Interviewer: What is the target?

Designer: It is a protein containing a phage tail assembly chaperone-like domain, and our sequence may cover only that domain. The binder is a nanobody.

Interviewer: Here are the sequences, each numbered straight along its chain, with no antibody numbering scheme.

Target: MANTLDEFRSERNAALQASDCLYLSDVQQKLELDEGSIATLDIYRQELRDATTGVTDDNASDAVLPKPVDPQIAAFLKIDIS

Starting nanobody: QVQLVESGGGLVQTGDSLRLSCAASGRTFHAYAMGWFRQAPGKERELVAAIGWFGGGTYYADFAKGRFTISRDNAKNMLYLRMSSLKPEDTAVYYCAADSYGLGYILFGGAKYWGQGTQVTVSS

The predicted pose of the binder on its target:
Amino acid sequence: MANTLDEFRSERNAALQASDCLYLSDVQQKLELDEGSIATLDIYRQELRDATTGVTDDNASDAVLPKPVDPQIAAFLKIDIS
Amino acid sequence: QVQLVESGGGLVQTGDSLRLSCAASGRTFHAYAMGWFRQAPGKERELVAAIGWFGGGTYYADFAKGRFTISRDNAKNMLYLRMSSLKPEDTAVYYCAADSYGLGYILFGGAKYWGQGTQVTVSS
């Protein structure tokens, strides 16, 4: 878990980077993502962009990253959503 | 994990304002995405507004834009919905909802935690 704002921001940036390729059409086709799945991805990534709001070195250990709601996206990203 | 209790509902007139409150209990209130939903008799429950963990990112249903404001006070573990310019079609039971996996779960995936609801009735 992150202990500082900088560590949390780095985790958030890595999550954004890991999800970038989900906008490539060949990836979307392989994963069978439809417009609904892409809408959920948009929200997930916006939440990632917003995730550092209010996070400081004093509370970074309490901060958590959002999880994607789409099971195919979560599986691709290796994120447990059970 | 978290228990949610809504309050502030009641009978009001068309054009009035009303503020709903949701008291949250549990460990890390600010680590939950939260939202307000409503359900009128004979209709499906629908999203009204949602707000992200640290108060970042707010989202509103089209009918709520410009009339309703969602906010949260993490120091008091409270979620609020300020409703203005109320109309008879806003009559519904209003529910507070929360999910620790994030805003996507409030918006699309069905929130894990729900309150009991508070009735809002808007007369013509």

Where is the site?

Designer: It spans a helical stretch of the target, including Thr40, Ile43 and Glu47, and loop segments around Thr53 and from Pro66 to Val69. The nanobody meets it with CDR2 and CDR3. All the structures and binding changes we discuss come from prediction, not from laboratory measurement. Each mutant is built on and compared with the baseline, the best design so far.

Interviewer: What does Y101R/F108Y do in CDR3?

Designer: It scores above the starting design and becomes the baseline. Arg101 keeps the backbone-to-backbone hydrogen bond that Tyr101 makes with target Lys67, and still lies against that residue. It gives up the tyrosine's packing with target Ile81 and bond to the Ser82 backbone, and bonds to the Ile81 backbone instead. Arginine's long, flexible side chain may suit that reach. Meanwhile, Phe108 touches target Ala39, Thr40 and Ile43, whereas Tyr108 rests only on Thr40. This mutant alone cannot tell us which mutation helps.

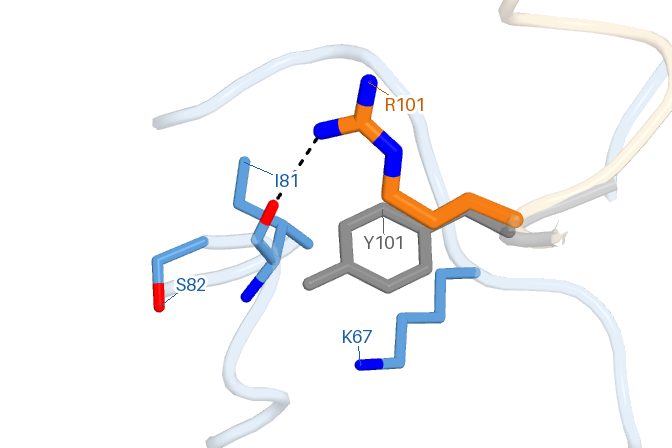
Y101R with target Lys67, Ile81 and Ser82, showing the old side chain in gray, the new one in orange and target residues in blue. Dashes in these pictures mark polar contacts in a single prediction; only those that persist from model to model count as bonds in the text.

Interviewer: How about G104I, in the same loop?

Designer: That ranks far lower, so the glycine stays. Gly104 only grazes target Ile43, Glu47 and Val69. Isoleucine presses against Thr40, Ile43 and Val69, and its backbone bonds to Glu47, but binder Leu107 loses its contact with Ile43. I infer that the bulk displaces the rest of the loop, costing more than the new contacts bring.

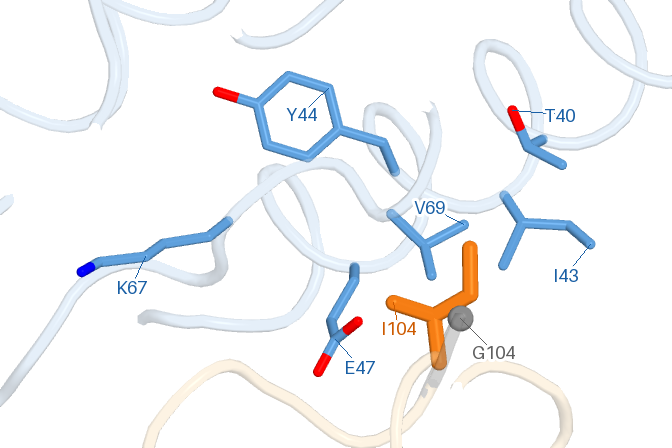
G104I with target Thr40, Ile43, Glu47 and Val69.

Interviewer: And G102H?

Designer: It scores far below the baseline and is dropped. Gly102 just brushes target Glu47, and with histidine there the prediction cannot place the nanobody reliably. There are no new contacts to interpret, though the loop may need glycine's small size or backbone freedom.

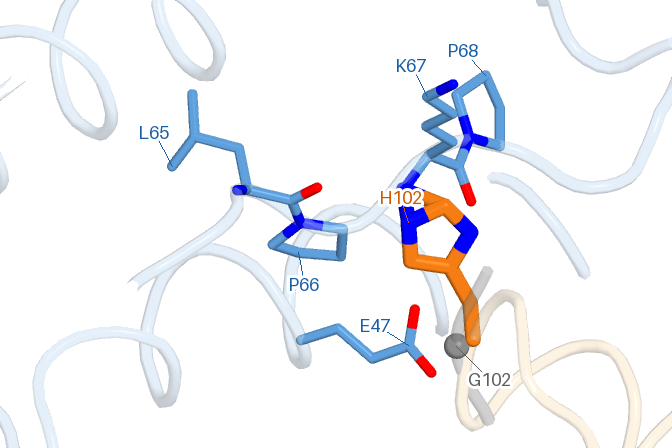
G102H with target Glu47, Pro66 and Lys67.

Interviewer: What happens with R101N?

Designer: The mutant ranks lower, and we keep arginine. Asn101 preserves the backbone pairing and side-chain contact with target Lys67, but the hydrogen bond to the Ile81 backbone disappears. Asparagine is probably too short to reach it, whereas both tyrosine and arginine can bond to that end of the target chain.

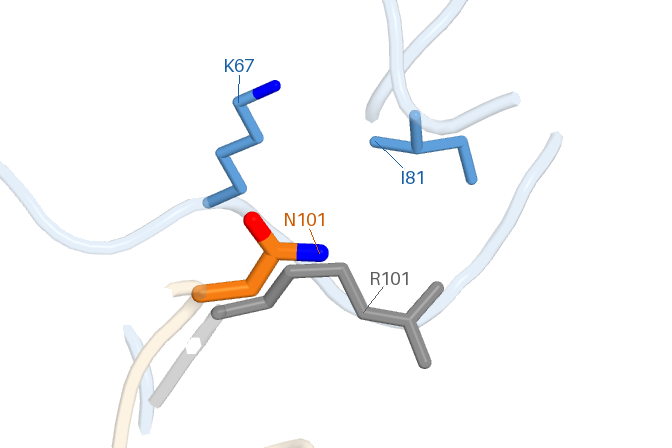
R101N with target Lys67 and Ile81.

Interviewer: W53P/L103R changes both CDR2 and CDR3. How does it fare?

Designer: It ranks higher, and both mutations enter the baseline. Trp53 lies against target Val64 and Pro66, while Pro53 merely skims target Thr53. Arg103 keeps leucine's packing and backbone hydrogen bond with target Glu47, and adds a salt bridge to Asp50, a natural match for this acidic patch. Elsewhere, binder His30 gains a hydrogen bond to target Asp62, and binder Phe54 gains contact with target Asn59 and Ala63. Removing the tryptophan may let the neighboring loops settle differently, but the pair does not separate that from the added charge.

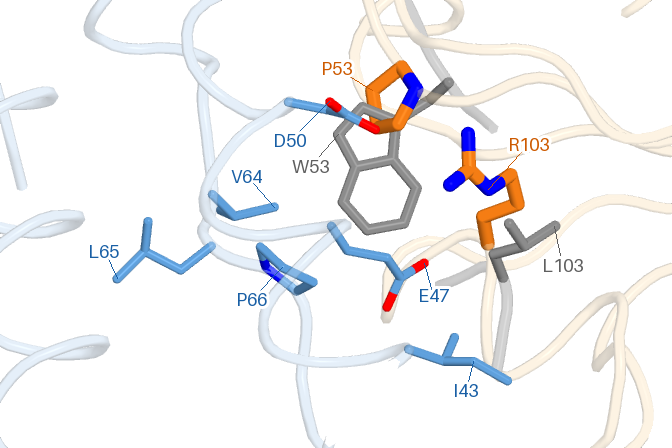
W53P/L103R with target Glu47, Asp50, Val64 and Pro66.

Interviewer: What about G104F/K112L, both in CDR3?

Designer: This pair falls far below the baseline, and neither is kept. By now the Gly104 backbone bonds to target Glu47. Phenylalanine trades that bond for packing with Ile43, Glu47 and Val69. Binder Gly55 also loses its backbone bond with target Thr53, and binder Tyr108 loses a contact it has in this baseline with Ile43. Binder position 112 has no consistent contact as either lysine or leucine. Given G104I, I suspect crowding at 104, although K112L could contribute.

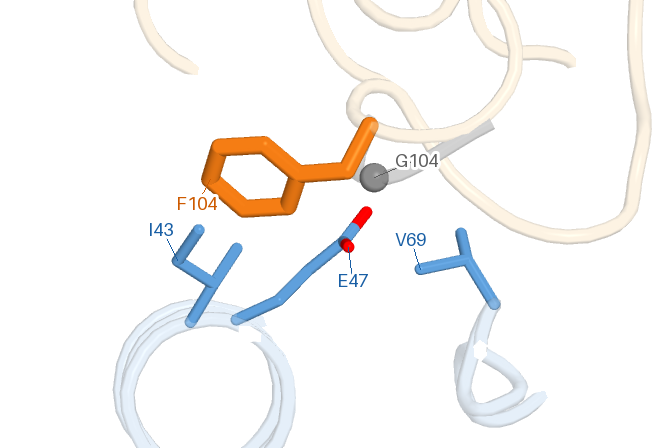
G104F with target Ile43, Glu47 and Val69.

Interviewer: Where does L107I, further along CDR3, land?

Designer: It scores above the baseline and is carried forward. Leucine and isoleucine both sit against target Ile43, a sensible pairing of hydrophobic side chains. Isoleucine branches closer to the backbone and might fit or steady the loop better, but the contacts themselves do not explain the gain.

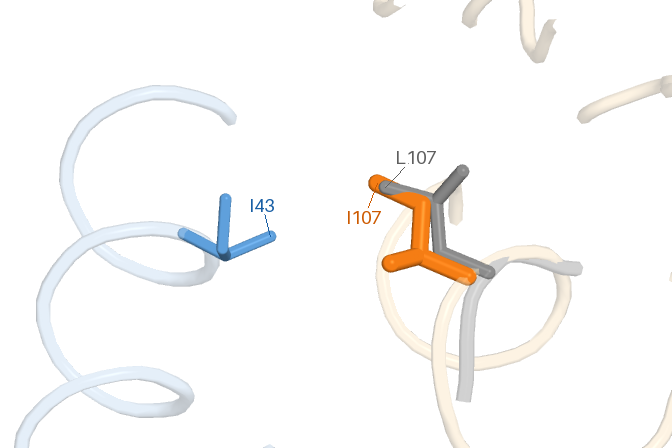
L107I with target Ile43.

Interviewer: Moving to CDR1, what does H30G do?

Designer: It ranks lower, so histidine remains. His30 lies against target Asp62 and hydrogen-bonds to it, while glycine makes no lasting contact. The backbone bond between binder Gly55 and target Thr53 goes too. This suggests that His30 helps hold that side of the interface, including CDR2, in position.

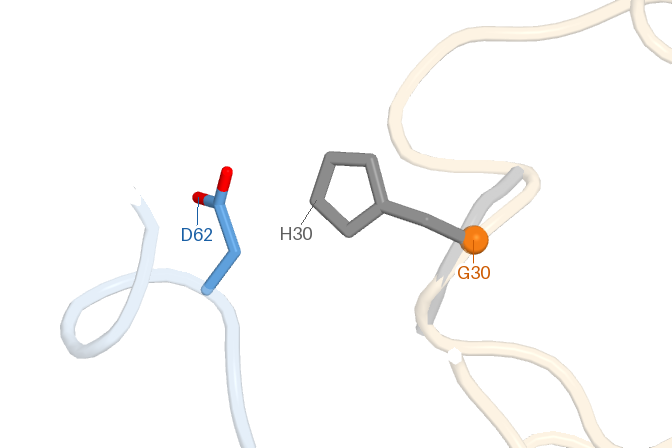
H30G with target Asp62.

Interviewer: Back in CDR3, how does G110L compare?

Designer: This one ranks higher and gives us a new baseline. Gly110 has no regular contact with the target, and Leu110 only just reaches target Val69. So light a touch hardly explains the result. Leucine might add a little hydrophobic cover or restrain the loop, but that is conjecture.

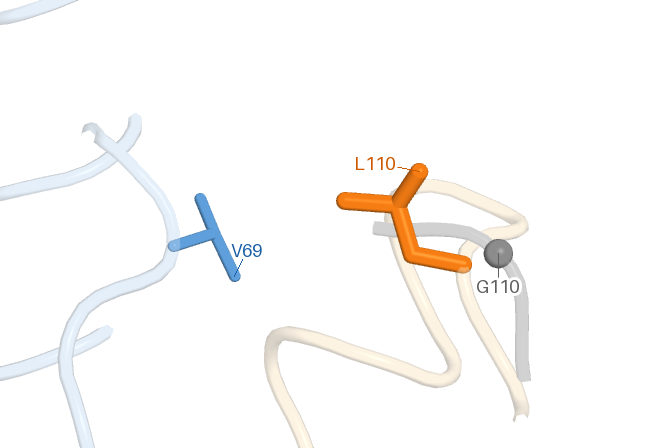
G110L with target Val69.

Interviewer: And G57N/I107P, in CDR2 and CDR3?

Designer: Together they score far below the baseline, and we discard both. Beforehand, Gly57 grazes target Asp50 and Ile107 rests against target Ile43. Afterward there is no dependable binding pose. Asparagine could crowd the target, or proline could distort CDR3 by constraining its backbone and removing a hydrogen-bond donor. We cannot assign the loss to either one.

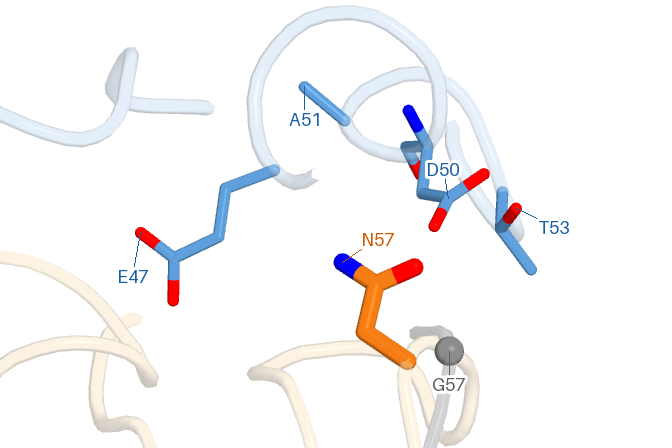
G57N with target Glu47, Asp50, Ala51 and Thr53.

Interviewer: What comes of R103I?

Designer: It scores about level with the baseline, which keeps arginine. Ile103 retains the packing and backbone bond with target Glu47 but cannot form the salt bridge to Asp50. Binder Tyr59 also loses its contact with target Ile43, and binder Gly104 its bond to Glu47. The salt bridge therefore looks dispensable here, so we should hesitate to credit it for the W53P/L103R gain. What leucine, arginine and isoleucine share at 103 is the hold on Glu47.

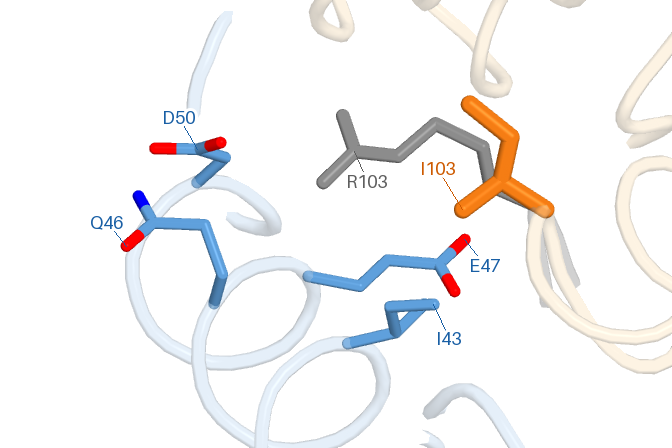
R103I with target Ile43, Glu47 and Asp50.

Interviewer: How does Y105V/Y108W do, also in CDR3?

Designer: It ranks far lower and is set aside. Tyr105 stretches along target Lys67, Pro68 and Val69 and hydrogen-bonds to the Pro68 backbone. Valine leaves only a faint touch with Val69. Trp108 keeps the current Tyr108 contacts with target Thr40 and Val69 and adds Ala39, while binder Leu110 moves closer to Val69. The lost ring and bond at 105 seem the likelier cause, though the tryptophan is not tested separately.

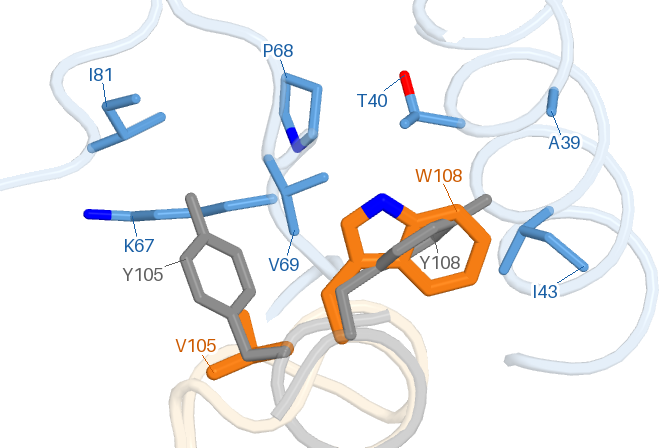
Y105V/Y108W with target Ala39, Thr40, Lys67, Pro68 and Val69.

Interviewer: What about Y105W on its own?

Designer: Its rank is essentially unchanged, and tyrosine stays. Trp105 still covers target Pro68 and Val69, reaches Ile81, and bonds to the backbone of Lys67 in place of Pro68. Both residues offer a broad aromatic face and a hydrogen-bond donor, which may be why they are comparable against this loop.

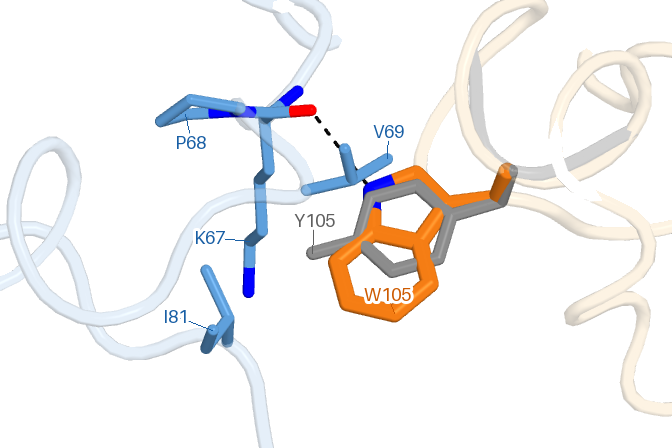
Y105W with target Lys67, Pro68, Val69 and Ile81.

Interviewer: And H30K/Y105I?

Designer: That mutant scores far below the baseline, so neither mutation is adopted. Lys30 replaces histidine's hydrogen bond and packing with a salt bridge to target Asp62. Ile105 contacts only target Val69, giving up Lys67, Pro68 and the backbone bond. The resemblance to the valine mutant suggests that a smaller, purely hydrophobic side chain is not enough at 105. The lysine's own effect remains unknown.

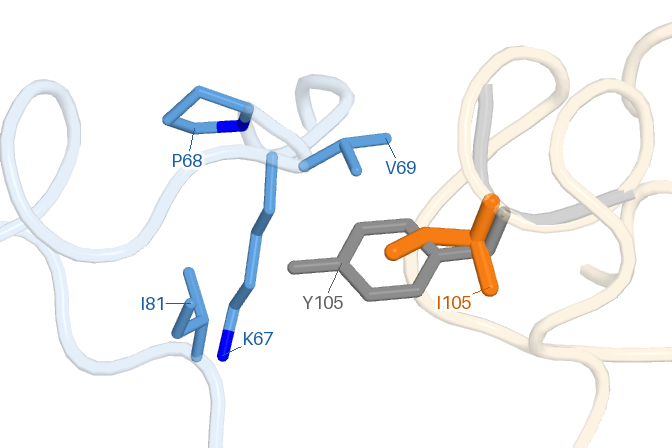
Y105I with target Lys67, Pro68, Val69 and Ile81.

Interviewer: What does G102D do?

Designer: It ranks far lower, and glycine is retained. Gly102 lightly touches target Glu47 and Pro66. Aspartate pushes against both, putting its negative charge beside that of Glu47. Binder Arg103 gains a salt bridge to Glu47, but the backbone bonds from Arg103 and Gly104 to that residue vanish, as does binder Tyr59's contact with target Ile43. Repulsion plausibly contributes, but histidine also fares badly here, so limited room or backbone strain is the more general explanation.

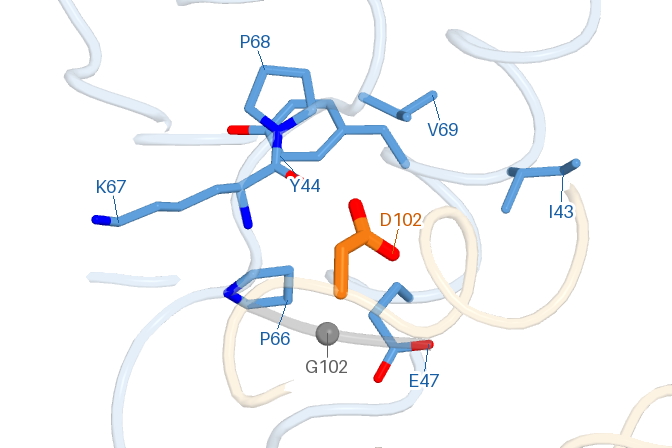
G102D with target Ile43, Glu47 and Pro66.

Interviewer: How does Y108F compare?

Designer: It scores about the same, and the baseline keeps Tyr108. Phenylalanine maintains the contacts with target Thr40 and Val69 and adds Ile43, so the hydroxyl seems unimportant. Since this reverses F108Y, it points to Y101R as the source of that pair's gain, although the surrounding sequence has changed since.

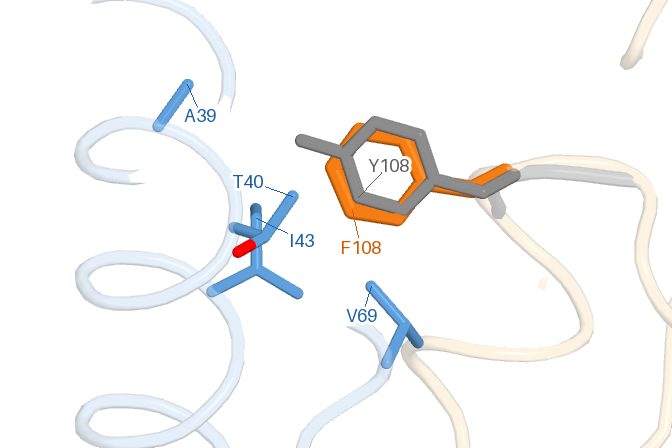
Y108F with target Thr40, Ile43 and Val69.

Interviewer: Which design is best overall?

Designer: The one carrying W53P/Y101R/L103R/L107I/F108Y/G110L. It ranks far higher than the start, and its interface is predicted with confidence.

Final nanobody: QVQLVESGGGLVQTGDSLRLSCAASGRTFHAYAMGWFRQAPGKERELVAAIGPFGGGTYYADFAKGRFTISRDNAKNMLYLRMSSLKPEDTAVYYCAADSRGRGYIIYGLAKYWGQGTQVTVSS

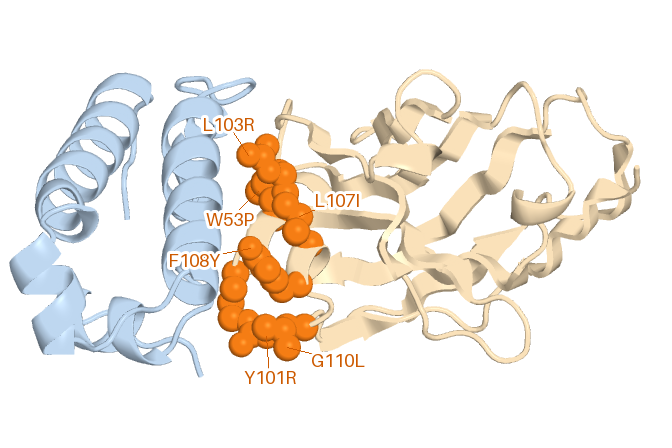
The whole final complex, with the target in pale blue, the binder in pale orange and side chains that differ from the start as orange spheres.

Interviewer: So what does this target want from a binder?

Designer: The predictions favor a CDR3 that links the target's helix to its Lys67–Val69 loop. At binder position 101, they favor a long side chain such as arginine, reaching the target's Ile81 backbone while the main chain pairs with Lys67. Position 105 does best with an aromatic hydrogen-bond donor, tyrosine or tryptophan. The backbone at 103 and 104 engages target Glu47, with either arginine or isoleucine acceptable at 103.

Around target Thr40, Ile43 and Val69, they favor isoleucine at binder position 107, tyrosine or phenylalanine at 108, and leucine at 110. On the other side, binder His30 meets target Asp62, binder Phe54 nestles against target Val55, Asn59 and Ala63, and binder Gly55 pairs with the target's Thr53 backbone. Pro53 in the binder accompanies that arrangement, though its own contribution is untested.

They argue against shortening 101, stripping the side chain from 30, putting valine or isoleucine at 105, or combining Asn57 with Pro107. They also strongly favor leaving binder Gly102 and Gly104 alone: bulk at either, or negative charge beside target Glu47, goes with much weaker predicted binding, even when it adds contacts.